# Fitting a nanobody to a bacterial BspA family leucine-rich repeat surface protein

This site on a bacterial BspA family leucine-rich repeat surface protein posed a mixed chemical problem. Aromatic and aliphatic side chains sat beside positive charges on a helical stretch, with loops offering backbone groups nearby. A binder had to cover the greasy surface without leaving buried polar groups unpaired.

Target sequence: MFDGARSFNQPLNSWNVSQVTNMSHMFAEAKSFNQPLDSWDTSNVTNMAGMFMEAKSFNQSLDSWNLTIREWKICFGD

Starting nanobody (VHH): QVQLQESGGGSVQAGGSLRLSCVASGSISSLNGMDWYRQAPGKQRELVAGITSNGVTRYGDFVKGRFTISRDNAKNTVYLQMDSLKPEDTAVYYCAAWELGRGSGIEEYWGHGTQVTVSS

Structure prediction before any mutation:
């Protein structure tokens, strides 16, 4: 969705993502994006692979998503 | 091959502070993050803290704000600042590094560990 959006950095925390199941590569190469996502309900997401691949500016906490260690690591994949 | 060298372990009284350091060397350009784990005698190894190459942090539930992970990319070093230490924090602390391989595989590298002892 925001894959390759190098300058995008708008707040997204108000979005309702509770029905989303696939977030793979959603912010891949979004090099300027660094907004909180801690209000997102990710409980139905089954694929987060590469979600933050090359998202060089992103450093927000994902603690509220309750990810396993493996799930957390996969988000930042190549 | 990645080598990890921990330092900064030692003995401290309860309530005290320690700062652990871990220097990564070798084939480190592809690392996606670095972590601290700990293992007390008779217990399973558990995550203390992790930090990704772009600065996203994660902590074990038991940390409760007492520890802070940070990194210095210029030195390929991660730190664990441990404050308000308790006897329950006594363990060997291990530095780990990780990178994603093909097919969402995770490649992990481990240091030899440094002892932290907290006496009451």
């Amino acid at each position: 969705m925001f894959d390759g959006a190098r300058s995008f950095n708008q707040p997204l925390n108000s979005w309702n993502v509770s029905q989303v199941t696939n977030m793979s590569h959603m912010f891949a190469e979004a090099k300027s994006f660094n907004q909180p996502l801690d209000s997102w309900d990710t409980s139905n997401v089954t694929n987060m692979a590469g979600m933050f691949m090359e998202a060089k500016s992103f450093n927000q906490s994902l603690d509220s998503w309750n990810l396993t260690i493996r799930e957390w690591k996969i988000c930042f994949g190549d | 091959q990645v080598q990890l060298q921990e330092s900064g372990g030692g003995s401290v009284q309860a309530g005290g502070s320690l700062r652990l350091s871990c220097v990564a060397s070798g084939s480190i350009s592809s690392l996606n993050g670095m972590d601290w784990y700990r293992q007390a005698p008779g217990k399973q190894r558990e995550l203390v803290a992790g930090i990704t190459s772009n600065g996203v942090t994660r902590y074990g539930d038991f940390v409760k704000g007492r520890f802070t992970i940070s990194r210095d990319n210029a030195k390929n070093t991660v730190y664990l600042q441990m404050d308000s230490l308790k006897p329950e924090d006594t363990a060997v602390y291990y530095c780990a590094a990780w990178e994603l391989g093909r097919g969402s595989g995770i490649e992990e590298y481990w240091g030899h560990g440094t002892q932290v002892t907290v006496s009451s």

Residues are numbered sequentially along each chain, not by an antibody scheme. All structures and binding outcomes here came from computation, and none was measured.

At the start, the binder's CDR2 loop lay against target Trp72 and Phe76, while CDR3 covered target Arg70, Lys73, Ile74 and Gly77. Binder Asp35 and Glu108 formed salt bridges with that lysine. Each variant was compared with the parent sequence, meaning the best design up to that point.

## 1. Glycine 103 to glutamine

Changing glycine 103 to glutamine in CDR3 left predicted affinity about the same. Neither residue made a lasting contact with the target, so the added amide apparently had no partner. Glycine stayed.

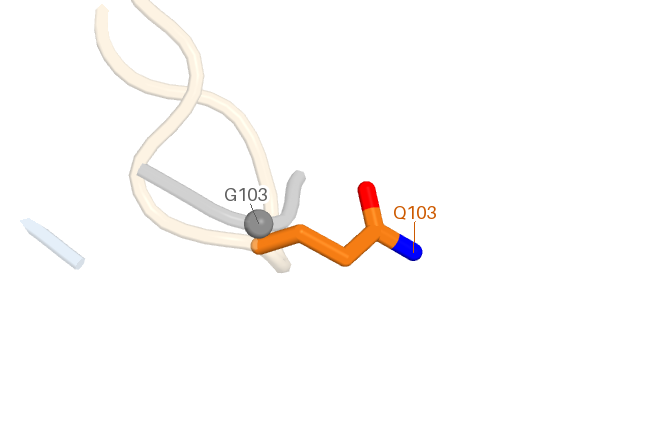
Glycine 103 to glutamine, with the old residue in gray and the new in orange; target residues, blue in these close-ups, are too distant to appear here. The close-ups each come from a single predicted structure, whose polar contacts are dashed; the text follows the consensus of the predictions, so the two can differ.

## 2. Isoleucine 51 to tyrosine

The substitution of isoleucine 51 to tyrosine in CDR2 scored level with the parent sequence and was not kept. Both residues only grazed target Trp72, and the aromatic ring added no contact.

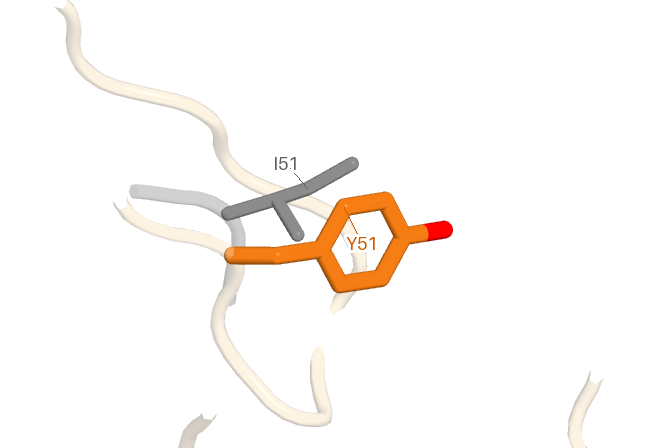
Isoleucine 51 to tyrosine, with no target residue near enough to draw.

## 3. Asparagine 32 to glutamine

In CDR1, asparagine 32 to glutamine was computed to be neutral. Asn32 had hydrogen-bonded to the backbone of target Phe76, whereas the longer glutamine rested against target Gly77 and hydrogen-bonded to Asp78. The exchange seems to have been an even one, and asparagine remained.

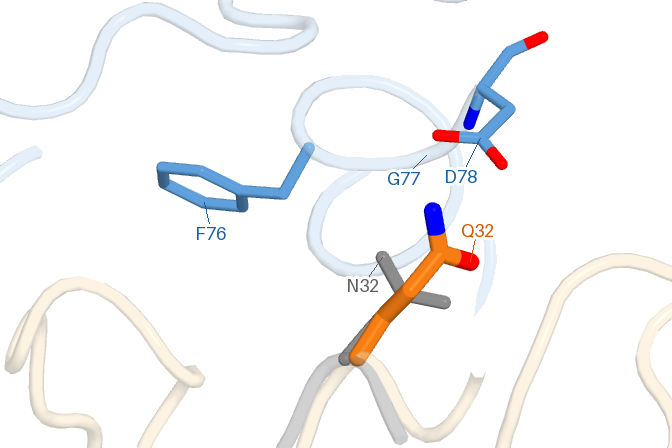
Asparagine 32 to glutamine, beside target Phe76, Gly77 and Asp78.

## 4. Asparagine 54 to threonine

Predicted affinity hardly moved on changing asparagine 54 to threonine in CDR2. The hydrogen bond to the backbone of target Ala55 disappeared, and threonine merely brushed target Phe58. Elsewhere, binder Tyr37 came against target Ile69, which may have offset the loss. The parent sequence was retained.

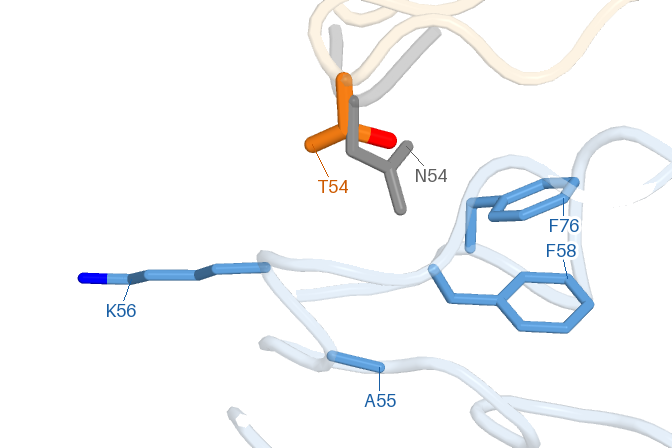
Asparagine 54 to threonine, with target Ala55, Lys56, Phe58 and Phe76.

## 5. Threonine 52 to valine

The CDR2 variant threonine 52 to valine scored about the same as the parent sequence and was set aside. Valine has nearly the shape of threonine, with a methyl in place of the hydroxyl, and it lay against the same target rings, Trp72 and Phe76. Shape probably mattered more here than the hydroxyl did.

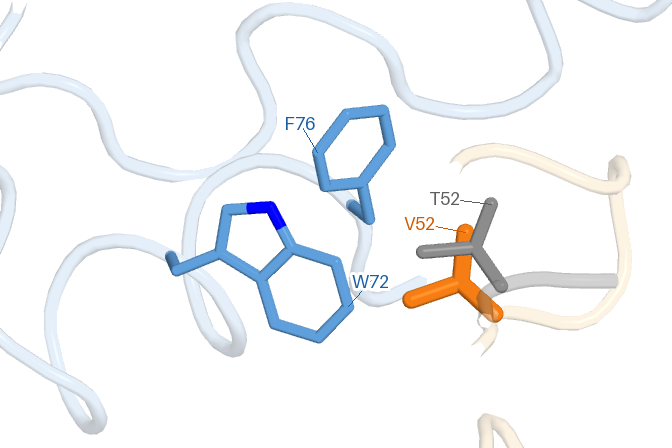
Threonine 52 to valine, next to target Trp72 and Phe76.

## 6. Glycine 55 to phenylalanine

Glycine 55 to phenylalanine, also in CDR2, made no clear difference to predicted affinity. Like glycine, phenylalanine had only glancing contact with target Asn59. Binder Asn54 lost its hydrogen bond to the backbone of target Ala55 at no evident cost, suggesting that this bond contributed little. Glycine was kept.

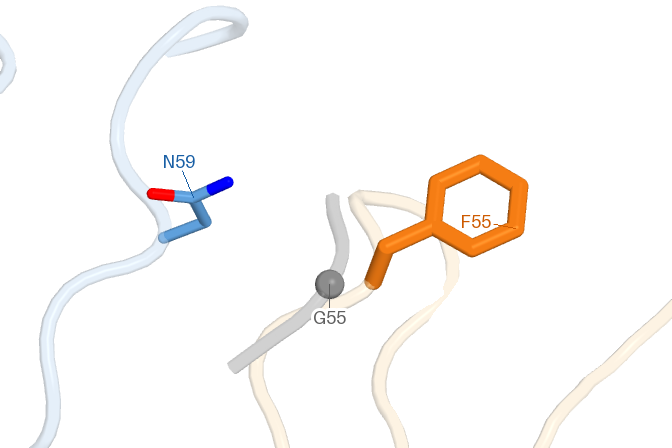
Glycine 55 to phenylalanine, near target Asn59.

## 7. Glycine 55 to aspartate

At the same position, glycine 55 to aspartate was computed to be neither favorable nor unfavorable. Even the faint contact with target Asn59 lapsed. Since both a ring and a charge were tolerated, a side chain here probably faced solvent. The parent sequence did not change.

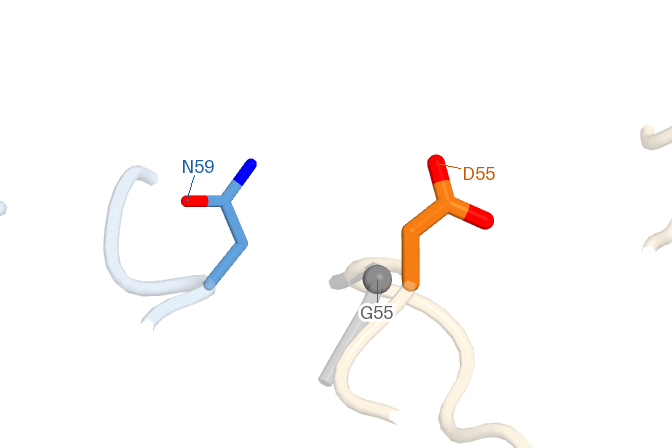
Glycine 55 to aspartate, near target Asn59.

## 8. Threonine 52 to lysine

With threonine 52 changed to lysine, predicted affinity was lower, and the substitution was dropped. Threonine had fitted against target Trp72 and Phe76, but the lysine variant could not be placed reliably on the target. Given that valine was tolerated, a long, charged side chain was plausibly a poor match for this aromatic surface.

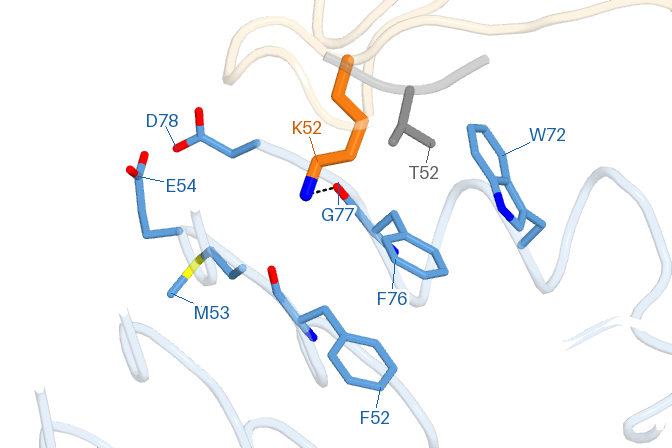
Threonine 52 to lysine, among target residues including Phe52, Met53, Trp72 and Phe76.

## 9. Arginine 58 to tyrosine

Arginine 58 to tyrosine in CDR2 scored far below the parent sequence. Arginine had lain along target Ile69 and Trp72 while hydrogen-bonding to the backbone of Leu67 and Thr68. No trustworthy arrangement of the complex emerged with tyrosine, so its contacts were unknown. A rigid, uncharged ring may have been unable to follow the same path to the backbone. The variant was discarded.

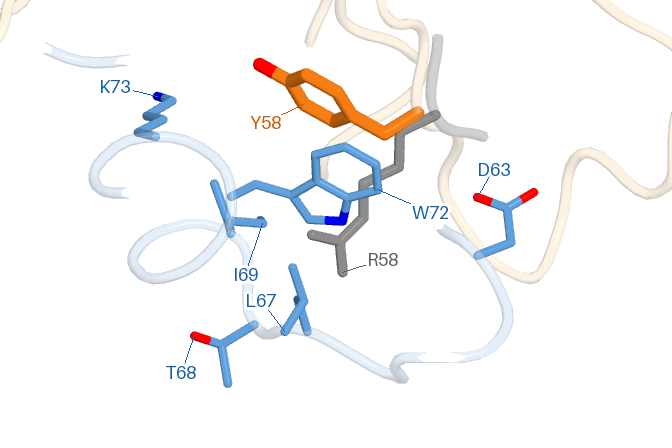
Arginine 58 to tyrosine, with target Asp63, Leu67, Thr68, Ile69, Trp72 and Lys73.

## 10. Arginine 58 to lysine

With arginine 58 changed to lysine, predicted affinity was higher, and this variant became the parent sequence. Lysine kept the contacts with target Ile69 and Trp72 and the hydrogen bond to the Leu67 backbone, but gave up the bond to Thr68. In CDR3, binder Trp98 gained contact with target Trp72, and binder Leu100 with target Phe76.

Unlike tyrosine, lysine shares arginine's flexible chain and positive tip. Its smaller head may have let the surrounding surfaces settle closer together, outweighing the lost hydrogen bond.

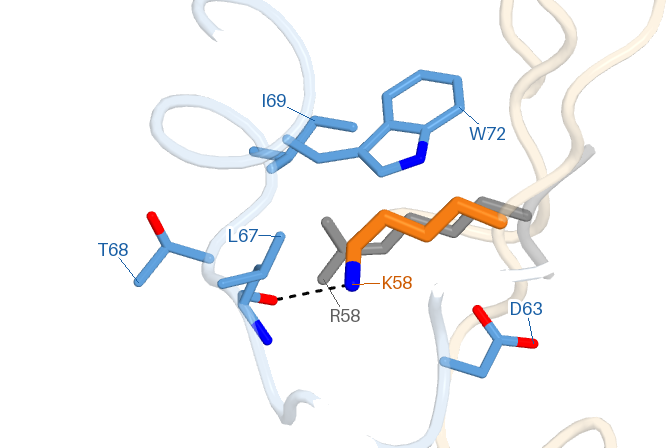
Arginine 58 to lysine, with target Asp63, Leu67, Thr68, Ile69 and Trp72.

## 11. Leucine 100 to valine

Shortening leucine 100 to valine in CDR3 was computed to be favorable, and the substitution was carried forward alongside Lys58. In the parent sequence, leucine had touched target Lys73, Phe76 and Gly77, whereas valine sat against Ile74 and Gly77. Binder Ser104 and Ile106 also reached target Ile74, and binder Asn32 recovered the hydrogen bond to the target Phe76 backbone seen in the starting design. The compact side chain probably allowed CDR3 to close more snugly around the helix.

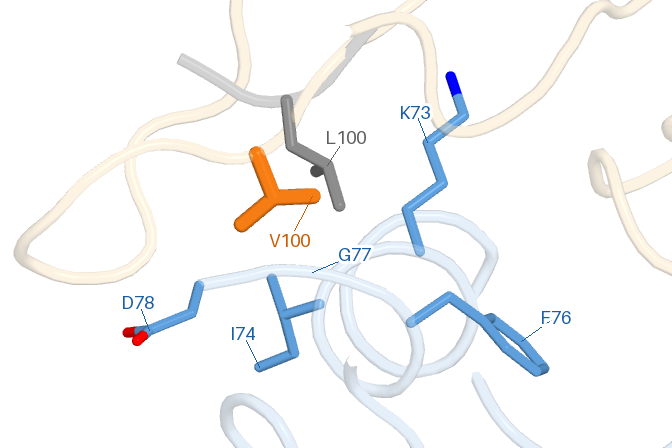
Leucine 100 to valine, with target Lys73, Ile74, Phe76, Gly77 and Asp78.

## 12. Lysine 58 to proline

Lysine 58 to proline gave a much lower predicted affinity, so lysine stayed. Lysine had bonded to the backbone of target Leu67 and leaned on Ile69 and Trp72, while the proline variant yielded no dependable binding geometry. Like tyrosine, proline lacks a flexible, positively charged arm, which may explain both results. It also restricts the backbone and could have distorted CDR2.

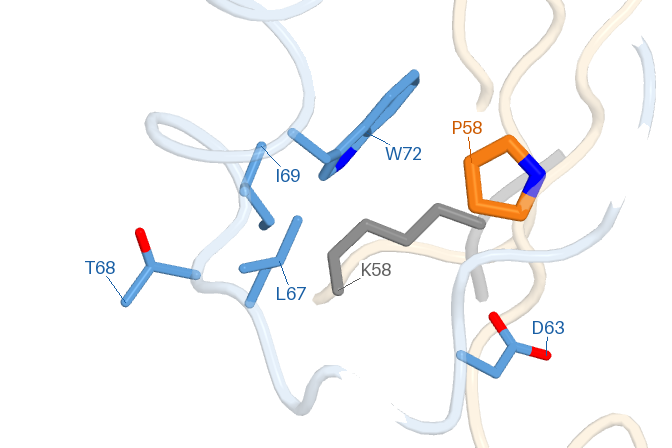
Lysine 58 to proline, with target Asp63, Leu67, Thr68, Ile69 and Trp72.

## 13. Valine 56 to tyrosine

Enlarging valine 56 to tyrosine in CDR2 was computed to be strongly unfavorable, and valine was retained. Both residues contacted target Phe58, Asn59, Trp72 and Phe76, but the surroundings changed. Binder Asn54 moved its hydrogen bond from the backbone of target Ala55 to that of target Phe52. Binder Lys58 gained a salt bridge with target Asp63, yet binder Asp61 came close to that same negative charge. Binder Asn32 lost its bond to the target Phe76 backbone, and framework Leu47 left target Ile69.

The larger ring likely shifted the whole binder, and the new salt bridge apparently could not compensate for the repulsion and lost contacts.

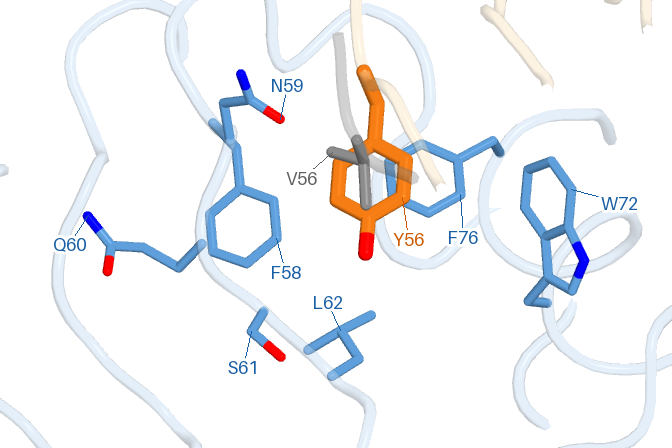
Valine 56 to tyrosine, among target residues including Phe58, Asn59, Trp72 and Phe76.

## 14. Asparagine 54 to serine

Asparagine 54 to serine scored above the parent sequence and was adopted, joining Lys58 and Val100. Both side chains touched target Lys56, but serine hydrogen-bonded to the backbone of target Phe58 instead of Ala55. Its short reach may have suited this loop better. Threonine also has a hydroxyl but had not formed this bond, perhaps because its methyl interfered, although it was tried in an earlier parent sequence.

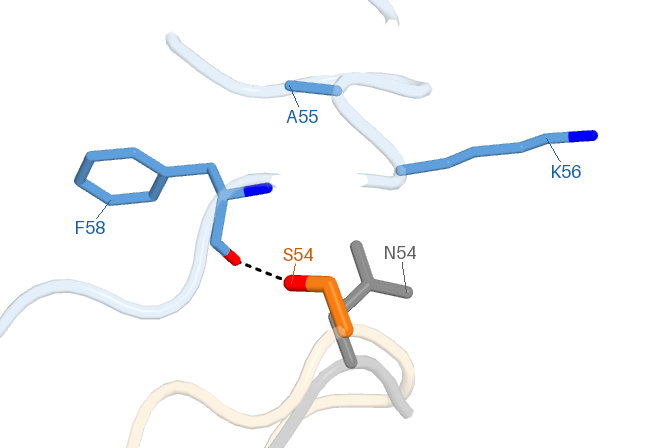
Asparagine 54 to serine, beside target Ala55, Lys56 and Phe58.

## 15. Valine 100 to leucine

When valine 100 was returned to leucine, now with Ser54 present, predicted affinity was far lower. Leucine kept the contact with target Gly77 but lost Ile74. Binder Asn32 also lost its bond to the target Phe76 backbone, binder Ser54 left target Lys56, and binder Trp98 left target Trp72. Losses across the CDRs supported the idea that extra length here held the binder away from the helix. Valine stayed.

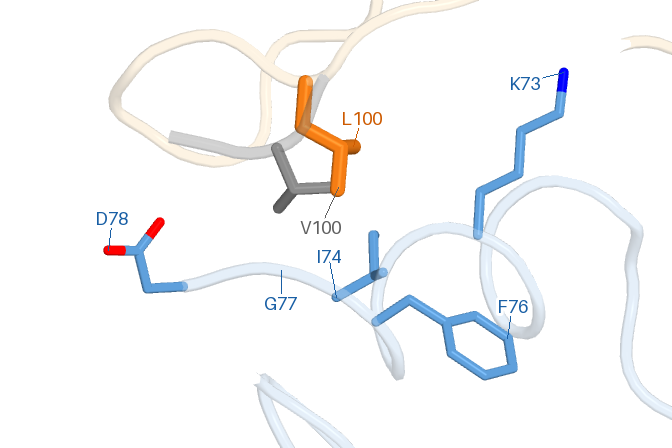
Valine 100 to leucine, with target Lys73, Ile74, Phe76, Gly77 and Asp78.

## 16. Glycine 101 to leucine

Glycine 101 to leucine in CDR3 scored on a par with the parent sequence and was not carried forward. Either residue only skimmed target Asp78, an unpromising partner for a hydrocarbon side chain. Binder Ser104 lost contact with target Ile74 without an evident penalty.

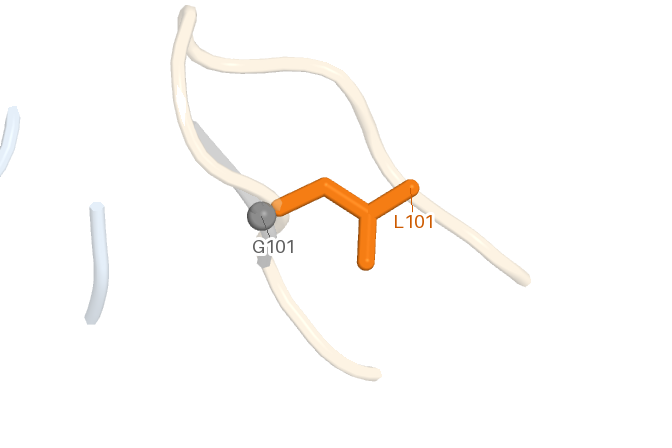
Glycine 101 to leucine, with no target residue near enough to draw.

## The final design and what the target wanted

The best design came from variant 14 and combined arginine 58 to lysine, leucine 100 to valine and asparagine 54 to serine. Its predicted affinity was far higher than that of the starting nanobody, and its interface was modelled with confidence.

Final sequence: QVQLQESGGGSVQAGGSLRLSCVASGSISSLNGMDWYRQAPGKQRELVAGITSSGVTKYGDFVKGRFTISRDNAKNTVYLQMDSLKPEDTAVYYCAAWEVGRGSGIEEYWGHGTQVTVSS

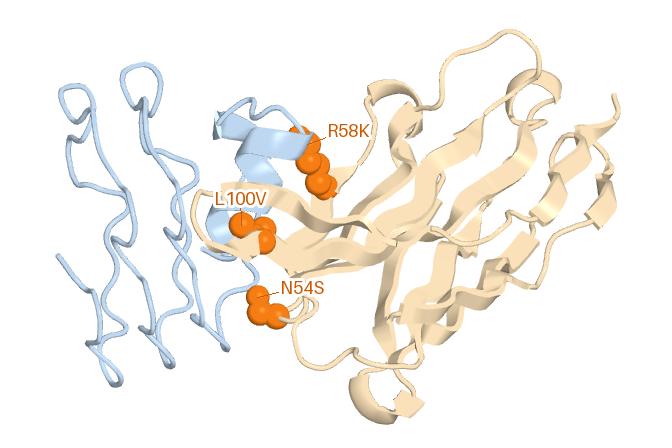
The whole final complex, with the target in pale blue, the binder in pale orange and the side chains that differ from the start as orange spheres.

The predictions favored compact side chains where the binder met the target's hydrophobic surface: threonine or valine at binder position 52 and valine at 56 against target Trp72 and Phe76, and valine at 100 against target Ile74 and Gly77. They favored a small hydroxyl side chain at binder position 54 for the target Phe58 backbone. At binder position 58 they preferred a flexible, positive arm, lysine over arginine, that could cross target Ile69 and Trp72 to reach the Leu67 backbone.

Around these, binder Asp35 and Glu108 paired with target Lys73, while binder Leu47, Trp98 and Ile106 covered the helix. These positions were never varied, so their importance was inferred from contacts alone. Binder Asn32 and the backbone of Gly103 and Ser104 supplied further hydrogen bonds, and the substitutions tried at 32, 51, 55, 101 and 103 made little difference.

The predictions disfavored lysine at binder position 52, tyrosine at 56, tyrosine or proline at 58, and leucine at 100. Overall, they favored modest trimming of side chains already at the interface, with their chemical character preserved.